# Editing a minibinder against dual specificity protein phosphatase 26

The target was dual specificity protein phosphatase 26: MCPGNWLWASMTFMARFSRSSSRSPVRTRGNLEEMPTVQHPFLNVFELERLLYTGKTACNHADEVWPGLYLGDQDMANNRRELRRLGITHVLNASHSRWRGTPEAYEGLGIRYLGVEAHDSPAFDMSIHFQTAADFIHRALSQPGGKILVHCAVGVSRSATLVLAYLMLYHHLTLVEAIKKVKDHRGIIPNRGFLRQLLALDRRLRQGLEA

The starting design was a 75-residue helical minibinder: QNDSDKKLTKKQLRKLFYLMIYFFGEDEFDKFIDYAKKLGLEPGELTISNFIKFAKNHLPDEDFEEFKKILKKIQ

The site combined a helical face of the target, bearing Glu49, Tyr53 and Arg192, with loops around Trp6, Thr57, Asp120 and Ile189. The binder laid its first helix across this surface, with its second and fourth helices adding contacts. Every structure here, and every gain, loss or tie, was computed rather than measured. Each mutant was compared with the reference, the best design up to that point.

## 1. p.Lys11Met/p.Arg14Leu/p.Asp27Phe

In the binder, Lys11 had no steady contact, Arg14 hydrogen-bonded to target Thr57, and Asp27 to the backbone of target Asp120. The combination was predicted to be severely harmful. No reliable pose emerged. Replacing two hydrogen-bonding side chains with hydrophobic ones may have been responsible, but the edits could not be separated.

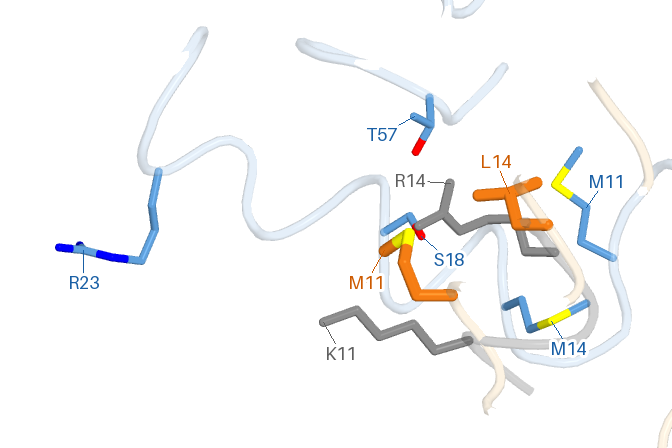
Edits p.Arg14Leu and p.Lys11Met near target Met14 and Thr57, with old side chains gray, new ones orange and target residues blue. Dashes in these pictures mark polar contacts in a single prediction; the text follows the consensus of the predictions, so the two can differ.

## 2. p.Lys15Arg

Lys15, on the binder's first helix, held no lasting contact. Arginine was predicted to be harmless, and the reference stayed. The pose shifted, but the new side chain only grazed target Tyr53, Gly55 and Thr57, apparently too lightly to matter.

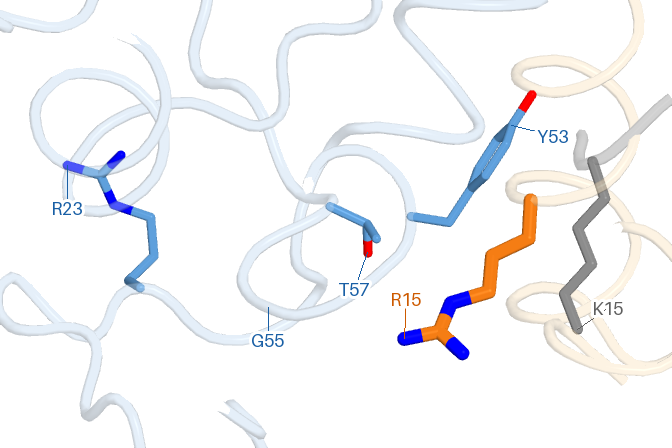
Edit p.Lys15Arg with target Tyr53, Gly55 and Thr57.

## 3. p.Glu26Gln

Glu26, on the binder's second helix, formed a salt bridge with target Arg158, packed against Val154, and hydrogen-bonded through its backbone to the like-charged Asp120. The mutant was a poorer predicted binder. Glutamine kept the backbone bonding and packing, but the salt bridge went, the pose moved, and binder Arg14 lost its bond to target Thr57. Removing the charge while keeping the bulk may have cost more than it relieved.

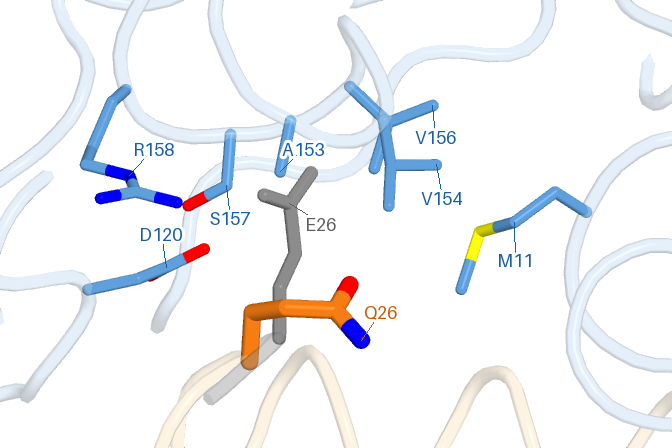
Edit p.Glu26Gln among target Asp120, Val154 and Arg158.

## 4. p.Leu41His

From a binder loop, Leu41 just brushed target Trp6. Histidine came out behind in the prediction. It packed against that tryptophan, while binder Arg14 lost its hydrogen bond to target Thr57. The added ring contact seemingly did not pay for the disturbance elsewhere.

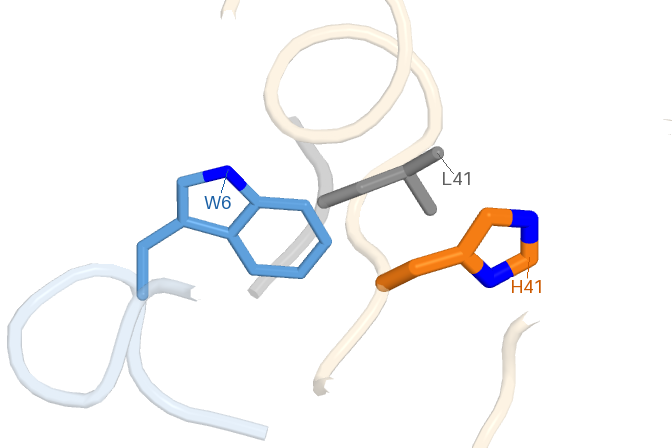
Edit p.Leu41His beside target Trp6.

## 5. p.Tyr22Leu

Tyr22, on the binder's first helix, hydrogen-bonded to target Glu49 and the Arg192 backbone, and packed against both as well as Tyr53, Ile189, Asn191 and Leu195. Leucine was computed to be strongly unfavorable. The complex had no dependable pose, probably because leucine offered neither a broad ring for packing nor a hydroxyl to reach the carboxylate.

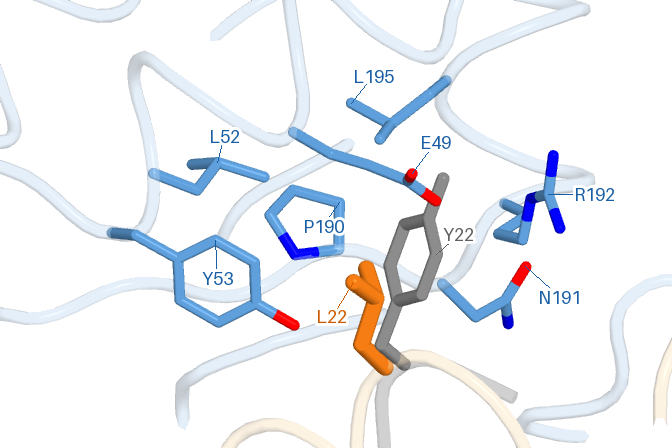
Edit p.Tyr22Leu amid target Glu49, Tyr53, Arg192 and Leu195.

## 6. p.Phe29Leu

Phe29, on the binder's second helix, made no steady contact with the target. Leucine was predicted to be helpful, and this mutant became the reference. Leu29 made no steady contact either, although binder Arg14 gained a hydrogen bond to the backbone of target Met14. Any benefit was probably indirect, perhaps through the packing of the binder's own helices.

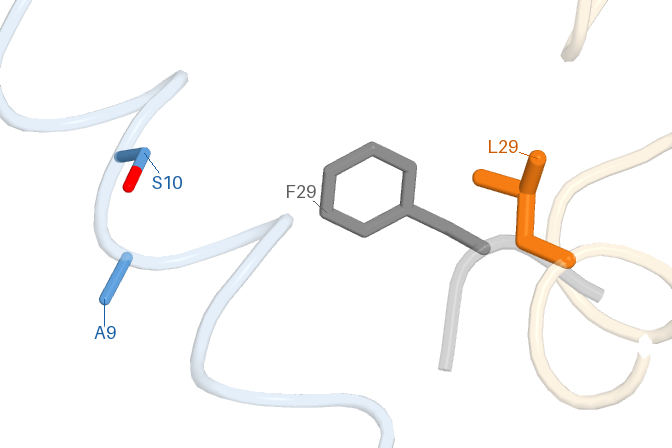
Edit p.Phe29Leu near target Ala9 and Ser10.

## 7. p.Leu19Tyr

Binder Leu19 rested against target Tyr53 from the first helix. Tyrosine came out far behind in the prediction. It still touched Tyr53, but the pose shifted, and despite new contacts elsewhere, binder Arg14 and Asp27 lost bonds to the backbones of target Met14 and Asp120, respectively. A rigid ring may have fitted this spot less well than leucine.

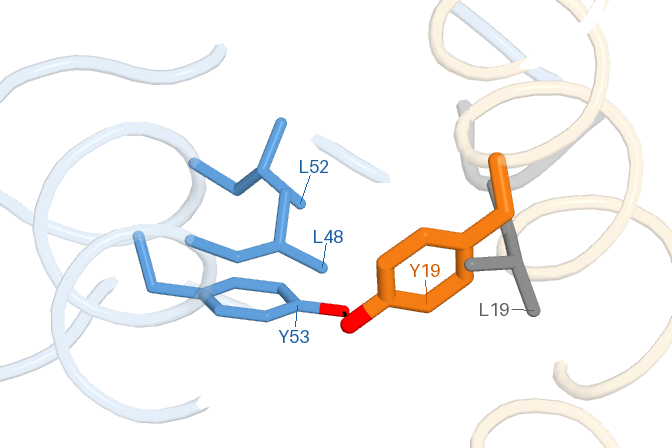
Edit p.Leu19Tyr beside target Leu52 and Tyr53.

## 8. p.Asp27Glu/p.Glu28Asp/p.Asp63Phe

Binder Asp27 lay against target His119 and Asp120, bonding to the latter's backbone. Binder Glu28 had no steady partner, and Asp63, on the fourth helix, formed a salt bridge with target Arg192. Together the edits gave a poorer predicted binder.

In a shifted pose, Glu27 hydrogen-bonded to target His119, Asp28 stayed free, and Phe63 packed against target Arg192 and Arg196. Trading a salt bridge for packing was one plausible cost, though first-helix contacts with target Met11 and Met14 also disappeared, and no edit was isolated.

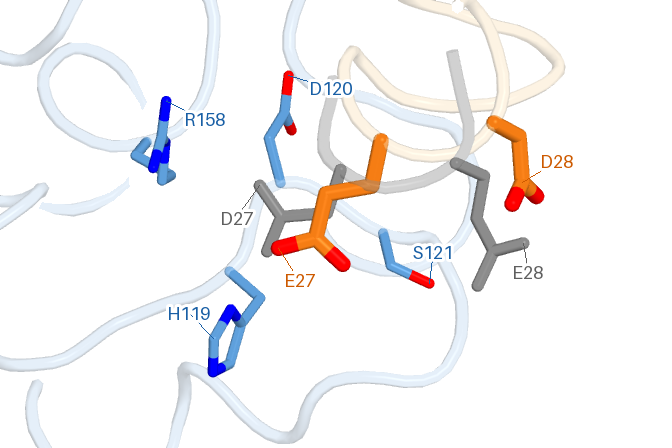
Edits p.Asp27Glu and p.Glu28Asp near target His119, Asp120 and Arg158.

## 9. p.Arg14Tyr/p.Gly25Glu/p.Asp27Tyr

Binder Arg14 now bonded to target Met14 and Ser18 and packed against Ala15 and Thr57. Binder Gly25 skimmed target Asp120, Pro122 and Asn191 from a loop, while Asp27 engaged the target's His119 and Asp120. This set was computed to be highly unfavorable. No credible pose was found. Lost polar contacts, or a new acid crowding target Asp120, could each have contributed.

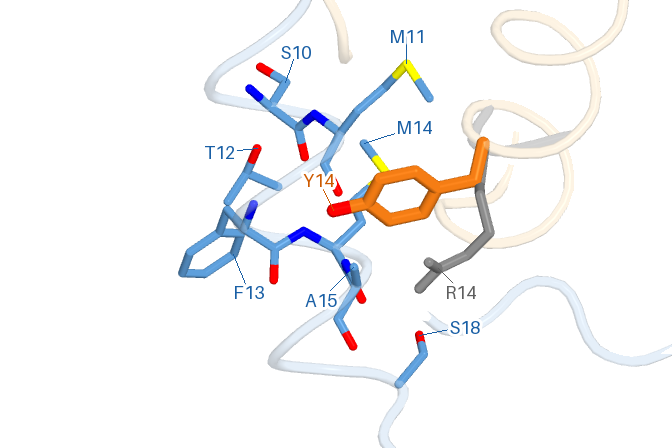
Edit p.Arg14Tyr, laid onto the earlier design's pose, near target Met14, Ala15 and Ser18.

## 10. p.Tyr22Val

Binder Tyr22 still bonded to target Glu49 and packed among Ile189, Asn191, Arg192 and Leu195. Valine made a much poorer predicted binder. As with leucine, no trustworthy pose remained, suggesting that a smaller aliphatic side chain could not supply the reach and hydrogen bonding this position needed.

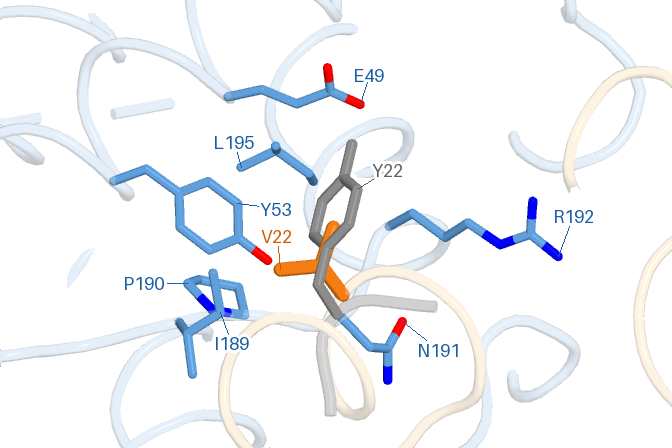
Edit p.Tyr22Val, laid onto the earlier design's pose, among target Glu49, Ile189 and Arg192.

## 11. p.Leu19Trp

Binder Leu19 had target Tyr53 as its packing partner. Tryptophan was predicted to be harmful. It reached target Glu49 and Leu52 as well, but binder Leu13 and Arg14 lost contacts with target Met14, and binder Tyr18 lost its bond to the target's Gly187 backbone. Both aromatics thus seemed to unsettle the first helix, though size alone could not explain why tyrosine fared worse.

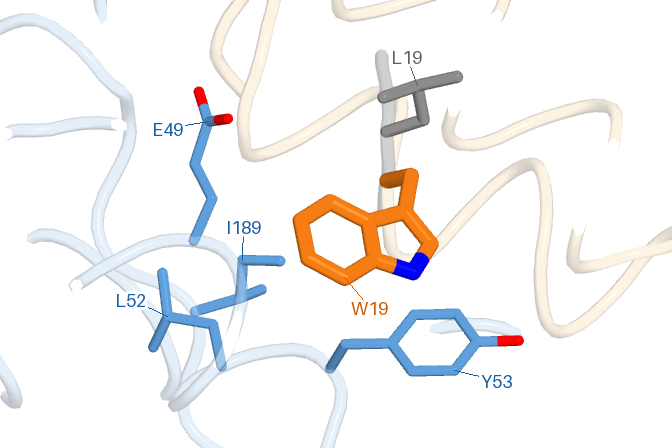
Edit p.Leu19Trp against target Glu49, Leu52 and Tyr53.

## 12. p.Lys73Glu

Lys73, near the end of the binder's fourth helix, had no stable partner on the target. The charge reversal came out ahead in the prediction and became the reference. Glu73 had no stable partner either, but neighboring Ile74 now packed against target Tyr53. Longer-range electrostatics may have helped. Binder Arg14 lost its bond to target Met14, so that bond appeared dispensable.

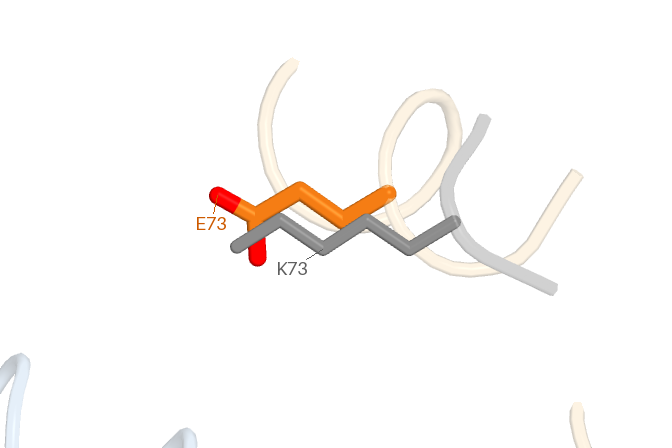
Edit p.Lys73Glu, with no target residue close enough to be drawn.

## 13. p.Pro43Arg

Pro43 sat in a binder loop, with no steady target contact in this reference. Arginine was computed to be unfavorable. It added packing against target Trp8 and Thr12, so the contacts did not explain the loss. Proline's restraint on the loop may have been worth more.

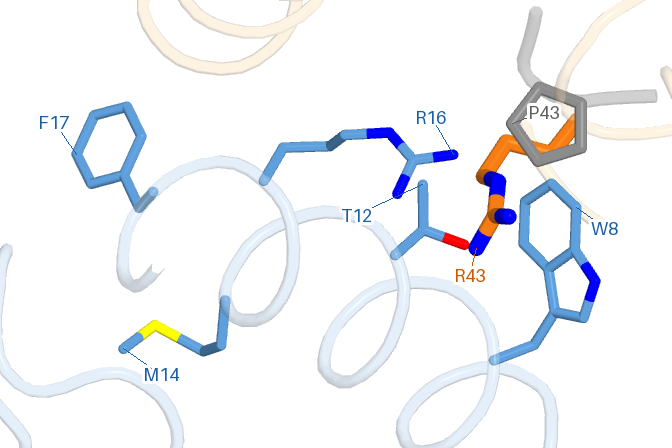
Edit p.Pro43Arg near target Trp8 and Thr12.

## 14. p.Lys15Arg

Binder Lys15 still lacked a steady contact. On this background, arginine came out level in the prediction and was not kept. It brushed target Tyr53 and Gly55, while binder Ile74 slipped off Tyr53. Either basic residue seemed acceptable at the interface edge.

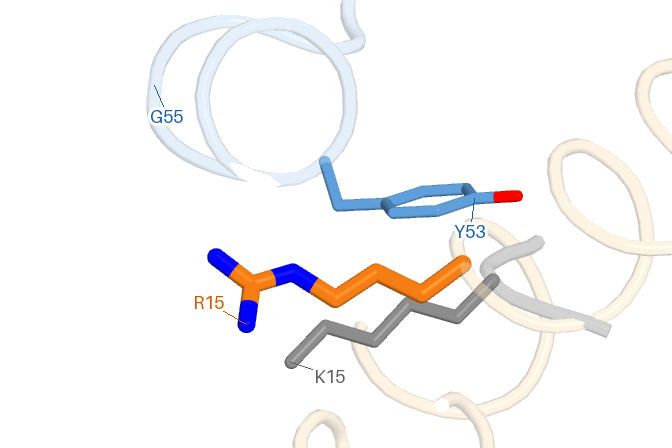
Edit p.Lys15Arg beside target Tyr53 and Gly55.

## 15. p.His58Asn

His58, on the binder's third helix, did not engage the target. Asparagine was computed to be neutral, leaving the reference unchanged. It found no partner either, consistent with a position outside the interface.

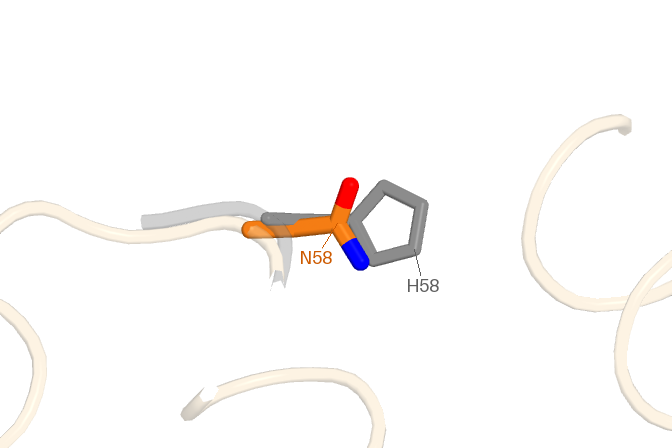
Edit p.His58Asn, with no target residue within drawing range.

## 16. p.Glu26Gly/p.Ile33Leu/p.Glu66His

Binder Glu26 paired with target Arg158 but lay close to acidic Asp120. Binder Ile33 had no steady contact, and Glu66, on the fourth helix, sat near another target acid, Glu49. The triple mutant was a better predicted binder and became the reference.

In the shifted pose, Gly26 gave up the salt bridge but kept its backbone bonds to target Asp120. Binder Leu33 and Leu29 both packed against target Trp6, and His66 lay against target Phe46 and hydrogen-bonded to Glu49. Relief of two like-charge pairings and added hydrophobic packing probably contributed, but no single edit could be credited. Since glutamine alone had done poorly at position 26, removing that charge was not sufficient.

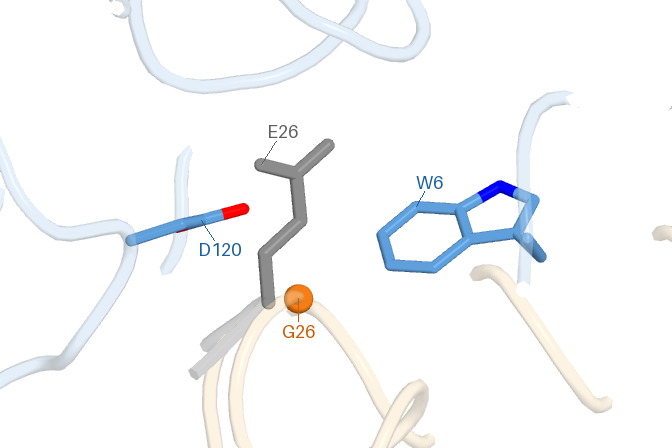
Edit p.Glu26Gly, with the old binder laid onto the new pose, near target Trp6 and Asp120.

## 17. p.Phe24Leu

Phe24, at the end of the binder's first helix, lightly touched target Asp120, Ser121 and Pro122. Leucine was predicted to be harmless but no improvement, and was not carried forward. The pose shifted, yet it skimmed the same residues, suggesting that the ring had added little.

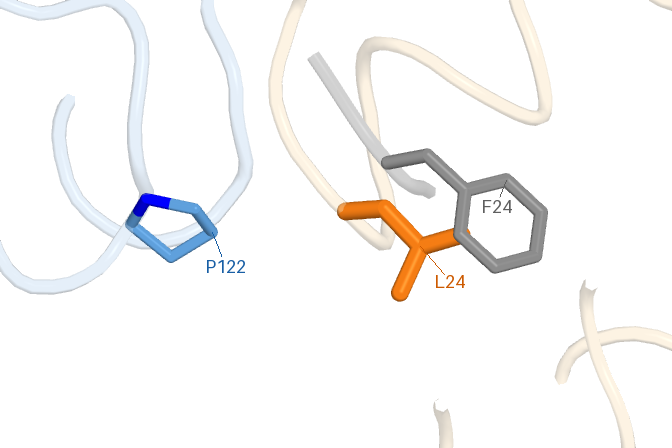
Edit p.Phe24Leu beside target Pro122.

## The final design and what the target favored

Mutant 16 was the best design, carrying p.Glu26Gly/p.Phe29Leu/p.Ile33Leu/p.Glu66His/p.Lys73Glu: QNDSDKKLTKKQLRKLFYLMIYFFGGDELDKFLDYAKKLGLEPGELTISNFIKFAKNHLPDEDFEHFKKILKEIQ

It was a far better predicted binder than the start, with a confidently modelled interface. In this pose, binder Glu73 formed a salt bridge with target Arg50 and a hydrogen bond with Tyr53.

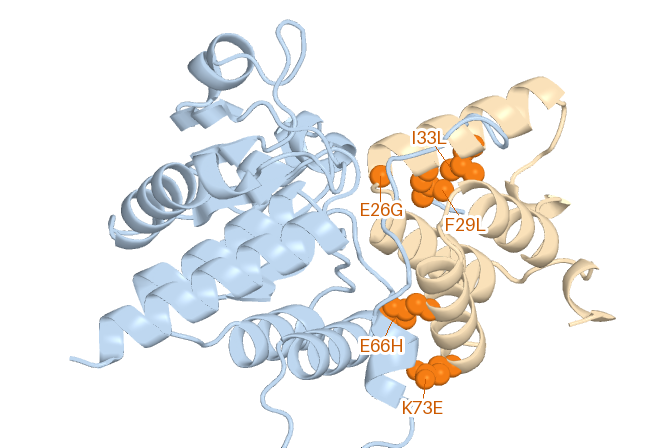
The final complex, with the target pale blue, the binder pale orange and side chains that differ from the start as orange spheres.

Above all, the predictions favored tyrosine at binder position 22, bonded to target Glu49 and packed among Ile189, Arg192 and Leu195. Binder Tyr18, never edited, supported it by bonding to the backbones of target Thr57 and Gly187. The favored design also met target Asp120 through Gly26 and Asp27, and covered target Trp6 with leucines at 29 and 33. Its fourth helix offered acids at 63 and 73 to target Arg192 and Arg50, histidine at 66 to Glu49, and isoleucines at 70 and 74 to Tyr53.

The predictions argued against smaller aliphatics at binder position 22, aromatics at 19, glutamine at 26, histidine at 41 and arginine at 43. Replacing binder Arg14, Asp27 or Asp63 also went badly, though only ever in combination. Extra contacts at one residue were a poor guide, and often came with losses elsewhere along the first helix.